# Mutating an antibody Fv against Ramlibacter phosphoglycerate mutase

The surface this antibody covers on Ramlibacter phosphoglycerate mutase, a sugar-metabolism enzyme, takes in the side of a helix, the loop that follows it, and neighbouring strands, loops and helices. It offers a mixture of charged, polar and greasy side chains. Every structure and binding effect here is an estimate from a prediction model, and none has been measured.

Target: MTRLLLLRHAAHDLAGRALAGRLPGLGLNALGRQQAQALVEPLLRQSVQVVCASPQQRARETALPLANRLGVEVAVAPEFDEIDFGEWTGQEFGQVRDRHPGLWDGWVHRRSQATPPGGEPFARVAERVQAGVQRLAREHPDEVVLVASHADVIKATLATHLGLSLDRLEGFEIACGSLSVLEVGAQGSQVKLVNGVYF

Starting binder: VH: EVQLQQSGPVLVKPGASVKISCKASGYQQKHSDSHWVRQSNGKSLEWIGRIDIHRGIPSYKHNFKDKASLTVDKSSSTAYMELHSLTSEDSAVYYCARLQIRYWGQGTTLTVSS VL: QAVVTQESALTTSPGETVTLTCRSSTGGAANSPLGNWVQEKPDHLFTGLIAGISDRFPGVPARFSGSLIGDKAALTITGAQTEDEAIYFCALDSLITTVFGGGTKLTVL

Predicted complex (target, then binder):
């Protein structure tokens, strides 16, 4: 049984305003760095043994204080990278909705069929995160693995293991610095926590 | 106590290859990268590359990708750097470092005699 | 390719506070890379001090602190001691590579 701790990166300046995507050099803001430090003691109580993060700077920064305390590296897990938003990268939600109302409607309500222009189909995100879960379970049997990642990536991961349609992701929230827990074993998987902020 | 023990000093002729070892003890190796760095003439440090101990997958600074080859032996907790086609400009002290470059080996002096 | 710039030398006295800085050519406040600080003492004795801008490694004296000042990573020594005389390197990490600064020679007189 592998226990995956899915952690959404801490605060940055675009959170809640814009599609940060894979913008280079976007790290945590001052609040986010404080959040990352405050996560160390709660995460230590989860008995984390392996620390992974999305390639994005903000995810690696969120995981680093714990990794430093544990004396381990932050391993990069490309399967849990943020979606490539293509032409939507860096744009505010309202700008995308106003300029591409049909595509935005599909993004909100039919995510399983949505592709940001020049970007990554969301179905590919769902496919790669499932491969990542399988890889981490194979590589880390009976271990507790932290994965710092992004809201929509965590949602895609959880939806698969809950049997939730990818078209229903707007039905729940994954907040910055929240913890969701997935256990994976030979007999199946179980979601143990969604969007925990007091864990 | 974490310790990184490197192989001893090496004197070679131009054109040779050498293999430098770095054995870690005092902690679990499974979740750490081994970094390799050189220091020429007591000056700035040059990062050469790193190798993921768990997967054995190396990454190199662009100008070292044809100069260095990184490998790992997980069972002995030993990382290796092989340096190819040596010239006198490769004479330096070579270091391994681990755990976010917290711990460093003692260095391996490489002298390439003309 | 990123270039990492540090002061070449600084002088301080025992008991004083000194700050070393580190800037990437690709950096701005919003684009600050992950930064590490490494101390080199005489006879090539290298030790990491700080990871990830501000995280002091266990066992590093509390007088060492890391921070972000504008677009620069900073290492502050509060109440410098004669044993702190050393060369200090910052290392700024990208996804693919790590880039070291030129090192700051700190003299404590």
């Amino acid at each position: 049984m592998t226990r995956l701790l899915l952690l959404r990166h801490a605060a940055h300046d675009l959170a809640g305003r814009a599609l940060a995507g894979r913008l280079p050099g976007l790290g945590l803001n001052a609040l986010g760095r404080q959040q990352a430090q405050a996560l160390v003691e709660p995460l230590l109580r989860q008995s984390v043994q392996v620390v992974c993060a999305s390639p994005q700077q903000r995810a690696r920064e969120t995981a680093l204080p714990l990794a430093n305390r544990l004396g381990v590296e932050v391993a990069v897990a490309p399967e849990f990278d943020e979606i490539d938003f293509g032409e939507w990268t860096g744009q505010e939600f309202g700008q995308v909705r106003d300029r591409h109302p049909g595509l935005w409607d599909g993004w909100v309500h039919r995510r399983s069929q949505a592709t940001p222009p020049g970007g990554e189909p969301f179905a590919r995100v769902a496919e790669r995160v499932q491969a990542g879960v399988q890889r981490l379970a194979r590589e880390h049997p009976d271990e507790v693995v932290l994965v710092a990642s992004h809201a929509d990536v965590i949602k895609a991961t959880l939806a698969t293991h809950l049997g939730l349609s990818l078209d229903r992701l707007e039905g729940f929230e994954i907040a910055c610095g929240s913890l969701s827990v997935l256990e994976v074993g030979a007999q199946g998987s179980q979601v143990k926590l969604v969007n925990g902020v007091y864990f | 106590e974490v310790q990184l023990q490197q192989s001893g000093p090496v004197l070679v002729k131009p054109g040779a290859s050498v293999k430098i070892s770095c054995k870690a003890s005092g902690y679990q190796q499974k979740h750490s990268d081994s970094h390799w760095v050189r220091q020429s003439n007591g000056k700035s440090l040059e990062w050469i590359g790193r190798i993921d101990i768990h997967r054995g997958i190396p990454s190199y600074k662009h100008n070292f990708k044809d100069k260095a080859s990184l490998t790992v032996d997980k069972s002995s907790s030993t990382a290796y750097m092989e340096l190819h086609s040596l010239t006198s400009e490769d004479s330096a002290v070579y270091y391994c470092a681990r755990l976010q470059i917290r711990y460093w080996g003692q260095g391996t002096t490489l002298t390439v005699s003309s | 390719q990123a270039v990492v710039t540090q002061e070449s030398a600084l002088t301080t006295s025992p008991g004083e506070t000194v700050t070393l800085t580190c800037r990437s050519s690709t950096g701005g406040a919003a684009n600050s890379p992950l930064g590490n600080w490494v101390q080199e003492k005489p006879d090539h004795l290298f030790t990491g001090l700080i990871a990830g801008i501000s995280d002091r490694f266990p066992g590093v004296p509390a007088r060492f602190s890391g921070s972000l000042i504008g677009d620069k990573a900073a290492l502050t020594i509060t109440g410098a001691q004669t044993e702190d005389e050393a060369i200090y390197f910052c290392a700024l990490d990208s996804l693919i590579t790590t880039v070291f600064g030129g090192g700051t020679k700190l003299t404590v007189l």

Binder residues are marked VH or VL and numbered sequentially along each chain, without an antibody numbering scheme. Each trial is compared with the reference, the best design so far. The first reference is the starting binder, which the model cannot place on the target with confidence.

## Trial 1: VL L34->Y + VL F57->V

How does predicted binding shift, if at all, with VL L34->Y + VL F57->V? It shifts downward, so the reference stays.

CDR-L1 trades a leucine for a larger aromatic side chain, while CDR-L2 trades a ring for a small branched one. Neither design has a reliable placement, so contacts cannot explain the decline or assign it to either mutation.

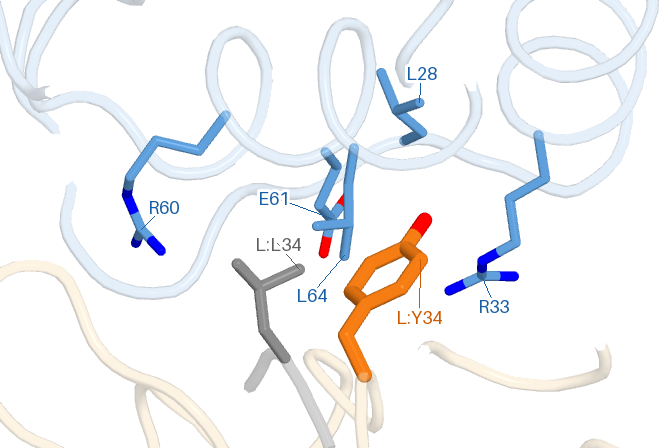
VL L34->Y is shown with target L28, R33, R60, E61 and L64, with the old side chain gray, the new one orange and target residues blue. Here and below, any dashes link polar atoms that lie close in one sampled model; only those that persist from model to model count as bonds in the text.

## Trial 2: VH R55->Q

What happens to modelled binding when the binder carries VH R55->Q? It probably deteriorates, and the mutation is dropped.

Glutamine keeps this CDR-H2 position polar but removes its positive charge. That charge may be useful, though with the pose uncertain on both sides of the change, no partner can be named.

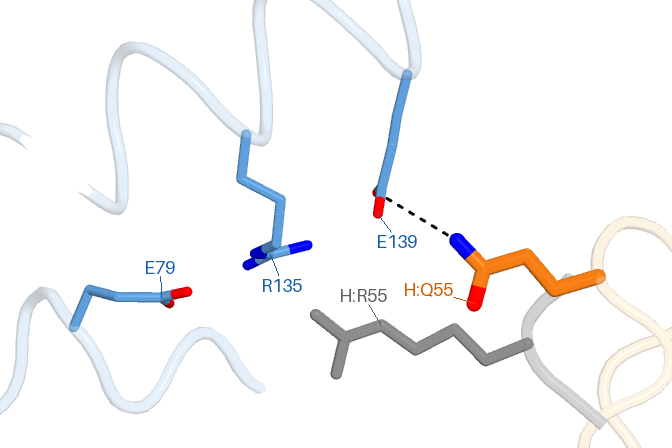
VH R55->Q is shown with target E79, R135 and E139.

## Trial 3: VH Q100->T + VL D55->E

With VH Q100->T + VL D55->E, is the binder expected to become less sticky toward the target? No, it is predicted to be about equally sticky, and the reference is unchanged.

A polar side chain in CDR-H3 gets shorter and an acidic one in CDR-L2 gets longer. The binder's position remains unresolved, and we cannot tell whether both mutations are neutral or cancel out.

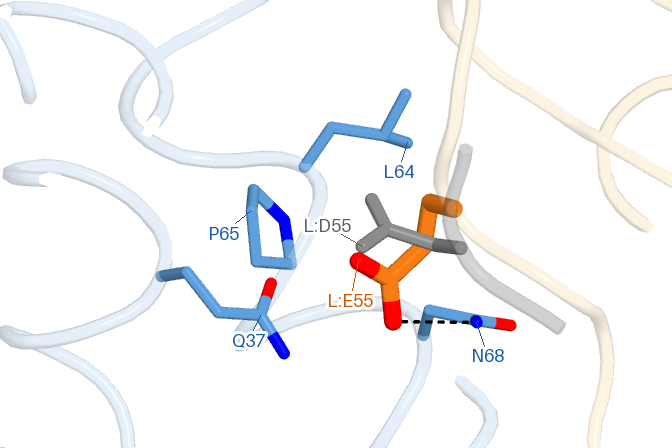
VL D55->E is shown with target Q37, L64, P65 and N68.

## Trial 4: VL S54->N + VL P58->Q

Which way, if any, does computed binding move with VL S54->N + VL P58->Q? It moves downward, and neither mutation is kept.

Both put amide side chains into CDR-L2, and losing proline frees the backbone. A looser loop might be costly, but there are no trustworthy contacts to support that idea.

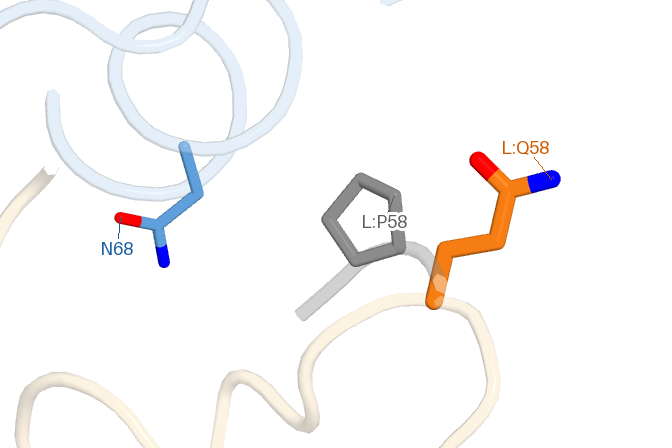
VL P58->Q is shown with target N68.

## Trial 5: VL D55->Y

What does VL D55->Y do to predicted binding? Binding probably weakens, so the starting binder remains the reference.

A small acid in CDR-L2 becomes a large, neutral aromatic residue. The model finds no convincing arrangement with either one, which leaves the result unexplained.

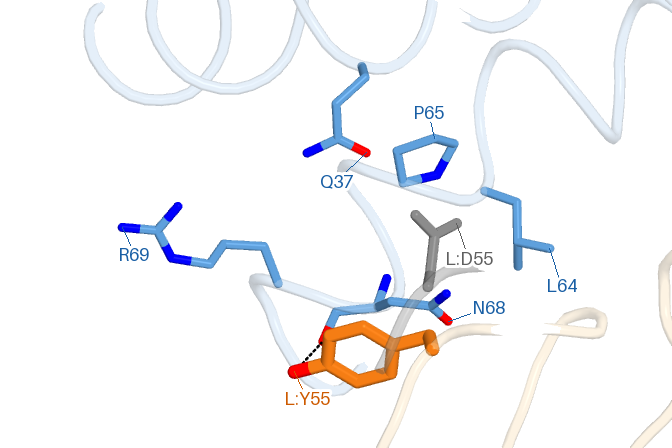
VL D55->Y is shown with target Q37, L64, P65, N68 and R69.

## Trial 6: VH D33->Y + VL S32->N

Does VH D33->Y + VL S32->N make the binder less sticky in the model? No, it is predicted to become stickier, and this design becomes the reference.

The binder now settles into a credible pose. VH Y33, in CDR-H1, lies against target E73, while VL N32, in CDR-L1, just grazes target Q57. An aspartate near a glutamate would be repelled, whereas tyrosine is uncharged and offers a flat face to the glutamate's carbon chain. That is a plausible source of the gain, but the mutations arrive together and neither can claim it alone.

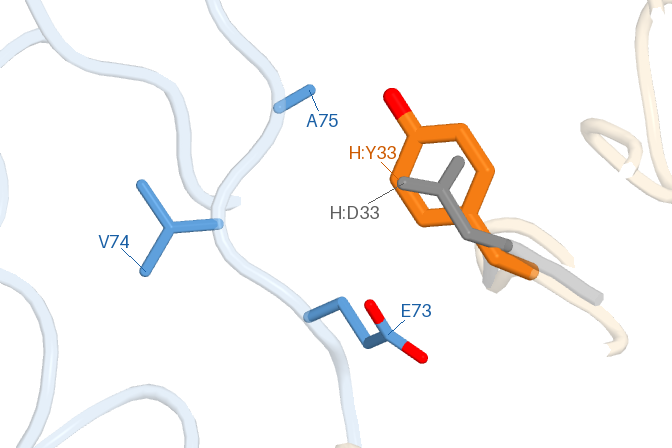
VH D33->Y is shown with target E73, V74 and A75.

## Trial 7: VH H31->Y

How does modelled binding shift, if at all, with VH H31->Y? It shifts downward, and the reference keeps its histidine.

In CDR-H1, VH H31 rests against target V50 and H140 and hydrogen-bonds to H140. Tyrosine still touches both and reaches target V72. It gives up the bond to H140, but forms one to target E143 and pairs its backbone with that of target E73. Meanwhile, VH Q29 loses contact with target V72. These losses may outweigh the gains, though the contacts alone do not clearly account for the decline.

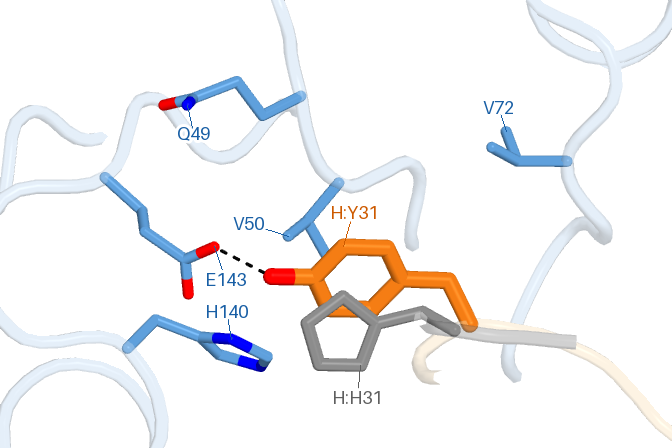
VH H31->Y is shown with target Q49, V50, V72, H140 and E143.

## Trial 8: VL N31->Q

What happens to predicted binding when the binder carries VL N31->Q? It probably stays about level, so the reference stands.

This CDR-L1 residue only brushes target G25 and Q57, before and after. Lengthening the amide side chain by one carbon adds no interaction, which suggests a position at the rim of the interface.

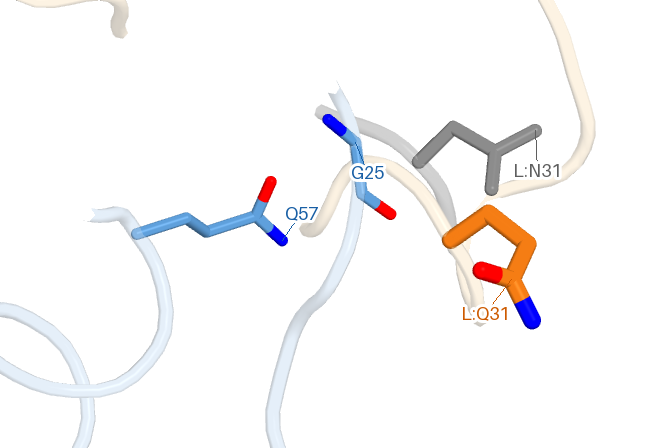
VL N31->Q is shown with target G25 and Q57.

## Trial 9: VL D55->Y

With VL D55->Y on the present reference, is the binder expected to be less sticky? No, it is predicted to be stickier, and the mutation joins the reference.

In CDR-L2, VL D55 touches target N68 and hydrogen-bonds to it. Tyrosine keeps both interactions and spreads over target L64 and P65, nonpolar parts of the same helix that suit a ring better than an acid.

The rest of the interface adjusts too. VH Y27 meets target G71, and VH H31 gains contact with target V72 and a hydrogen bond to target E143. VH R55 moves away from the like charge of target R135, while VL P33 leaves target Q57. The same mutation fared worse in trial 5, so its value seems to depend on the pose that appears in trial 6.

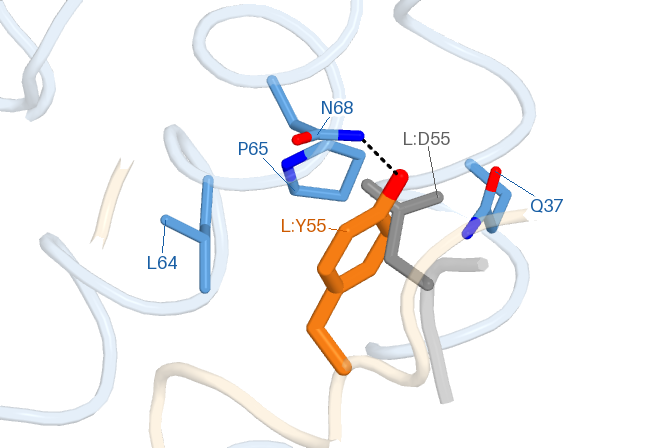
VL D55->Y is shown with target Q37, L64, P65 and N68.

## Trial 10: VH H31->F

Which way, if any, does computed binding move with VH H31->F? It moves sharply downward, and the mutation is discarded.

In the reference, this CDR-H1 histidine sits against target V50 and V72, pairs backbones with target E73, and hydrogen-bonds to target E143. With phenylalanine, the model can no longer place the binder reliably. The new ring could suit the valines but has no polar group for the glutamate, which may be the problem.

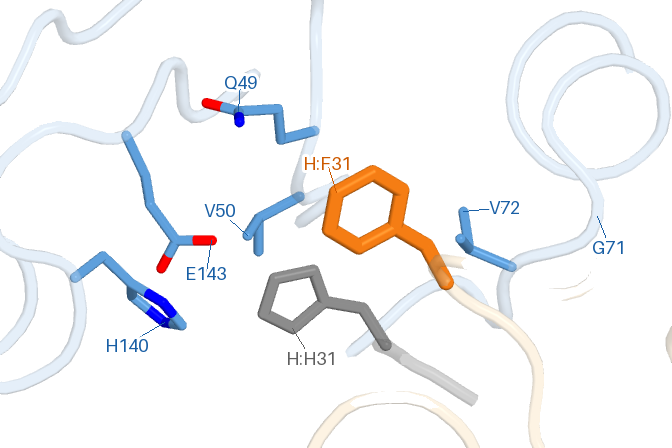
VH H31->F is shown with target Q49, V50, G71, V72, H140 and E143.

## Trial 11: VH Q29->L + VH Q100->P

What does VH Q29->L + VH Q100->P do to modelled binding? Binding probably deteriorates severely, and the reference stays.

VH Q29, in CDR-H1, lies along target L70, G71 and V72 and hydrogen-bonds to the L70 backbone. VH Q100, in CDR-H3, touches target L64, bonds to the target V72 backbone, and uses its own backbone to bond to target E73. After the mutations, no dependable pose remains. Leucine's side chain cannot form hydrogen bonds, and proline also lacks a backbone NH and restricts the loop. Either or both could be responsible.

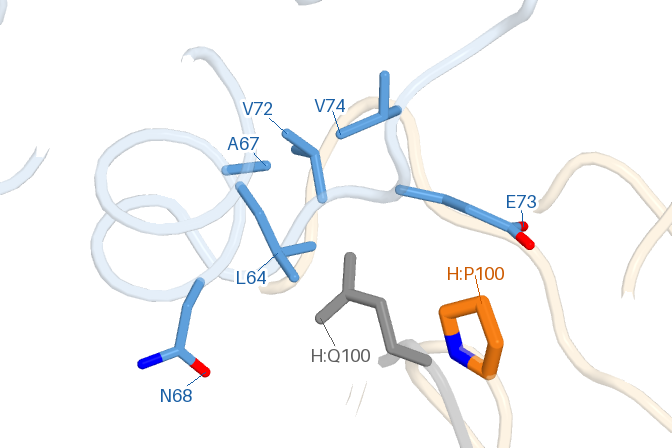
VH Q100->P is shown with target L64, A67, N68, V72, E73 and V74.

## Trial 12: VL D93->W

Does VL D93->W make the binder less sticky in the model? Yes, it is predicted to be far less sticky, and the mutation is not kept.

VL D93, in CDR-L3, makes only glancing contact with target R60, yet with tryptophan the placement becomes uncertain. So light a contact hardly explains the loss. The bulky ring may crowd nearby loops, or the acid may provide a longer-range attraction to the arginine.

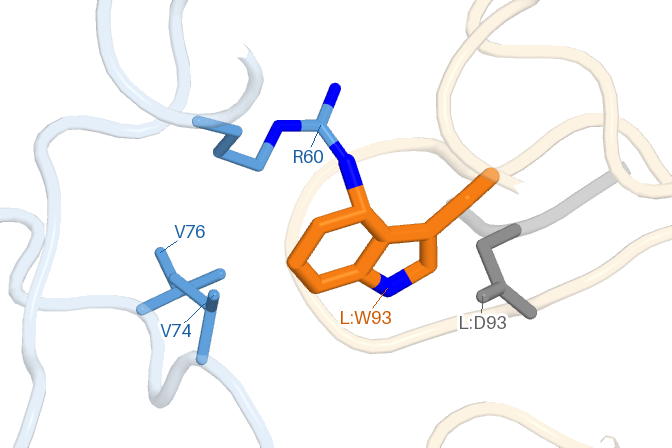
VL D93->W is shown with target R60, V74 and V76.

## Trial 13: VH R102->D + VL G28->K

How does predicted binding shift, if at all, with VH R102->D + VL G28->K? It falls steeply, so the reference holds.

VH R102, in CDR-H3, hydrogen-bonds to target N68, and VL G28, in CDR-L1, skims target P24. The variant has no well-defined pose. Aspartate reverses the charge and may be too short to reach N68, while lysine adds bulk where glycine allows a tight turn. This trial cannot separate the two effects.

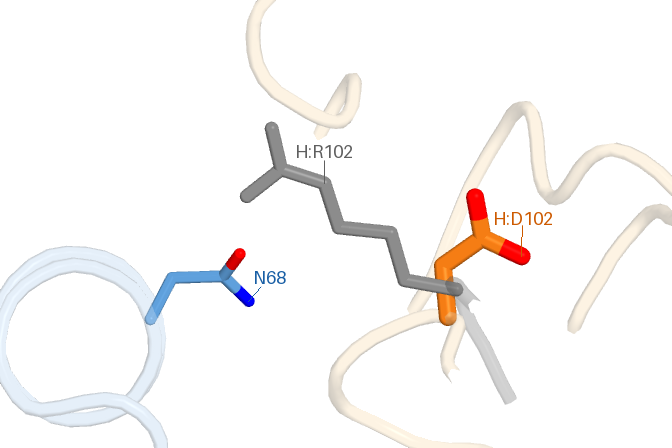
VH R102->D is shown with target N68.

## Trial 14: VH L99->F

What happens to computed binding when the binder carries VH L99->F? It probably gets much worse, and the leucine is retained.

VH L99, in CDR-H3, nestles against target N68, G71 and V72, and its backbone hydrogen-bonds to target E73. With phenylalanine, the model loses confidence in the arrangement. Both side chains are hydrophobic, so shape is the likelier issue: a wide, rigid ring may not fit where the target's helix runs into its loop.

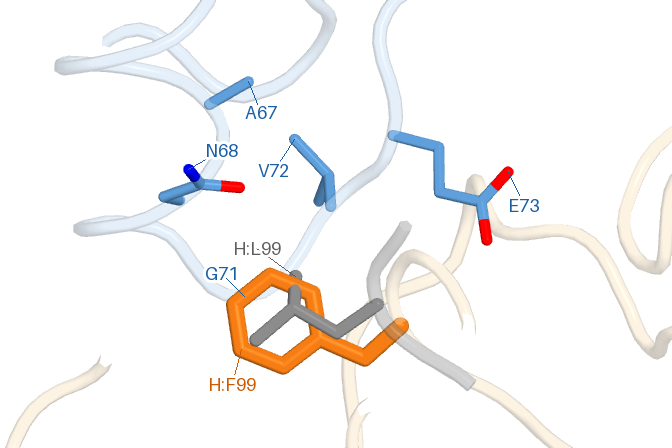
VH L99->F is shown with target A67, N68, G71, V72 and E73.

## Trial 15: VH H31->Y

With VH H31->Y on the present reference, is the binder expected to be less sticky? No, it is predicted to be stickier, and this design becomes the reference.

Tyrosine preserves the CDR-H1 histidine's contacts with target V50 and V72, its backbone pairing with target E73, and its hydrogen bond to target E143. It also presses against target H140 and E143 and hydrogen-bonds to H140.

Comparison with phenylalanine in trial 10, on the same reference, points to the hydroxyl as important. Yet tyrosine fared worse in trial 7, where it lacked the bond to H140. The only sequence difference is VL D55->Y, which may position the binder so that the hydroxyl can serve both partners.

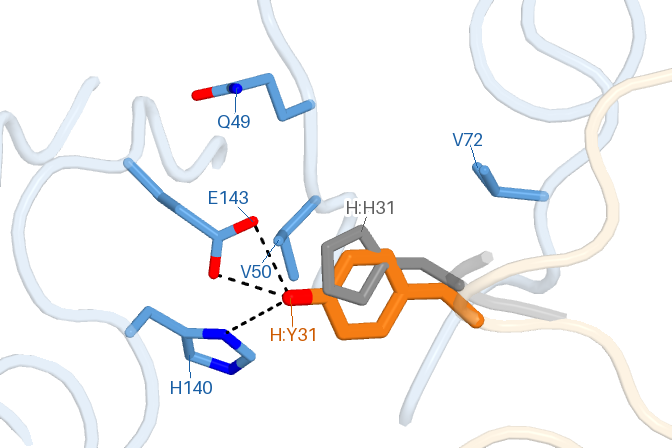
VH H31->Y is shown with target Q49, V50, V72, H140 and E143.

## The resulting design

The best design overall carries VH H31->Y + VH D33->Y + VL S32->N + VL D55->Y. Its predicted binding is far better than that of the starting binder, although confidence in the modelled interface is only moderate.

Final binder: VH: EVQLQQSGPVLVKPGASVKISCKASGYQQKYSYSHWVRQSNGKSLEWIGRIDIHRGIPSYKHNFKDKASLTVDKSSSTAYMELHSLTSEDSAVYYCARLQIRYWGQGTTLTVSS VL: QAVVTQESALTTSPGETVTLTCRSSTGGAANNPLGNWVQEKPDHLFTGLIAGISYRFPGVPARFSGSLIGDKAALTITGAQTEDEAIYFCALDSLITTVFGGGTKLTVL

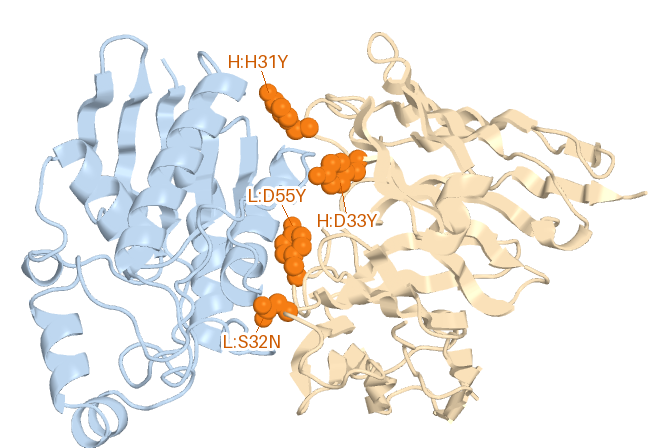
The whole final complex is shown with the target pale blue, the binder pale orange, and side chains that differ from the start as orange spheres.

## What this target wants from a binder

Around target V50, V72, H140 and E143, the predictions favor a ring that can also hydrogen-bond, with tyrosine best at VH 31 once VL Y55 is present. They favor neutral VH Y33 against target E73, together with VL N32, whose amide bonds to target Q56 and whose backbone bonds to target R60 in the final model.

Along the helix bearing target L64, P65 and N68, they favor tyrosine at VL 55, provided that pair is in place. CDR-H3 appears to need leucine-sized bulk at VH 99, and is best left with hydrogen-bonding side chains at VH 100 and 102, both of which reach target N68. VL L34, I53, F57 and L95 supply further nonpolar contact. At the acidic edge, VH K30 and R55 form salt bridges with target E143 and E139 respectively, although VH R55 is again close to target R135.

The predictions argue against phenylalanine at VH 31 or 99, tryptophan at VL 93, and the paired mutations that strip hydrogen bonds from CDR-H3. They also favor judging each mutation in context, since the same tyrosine can lower predicted binding on one reference and raise it on another.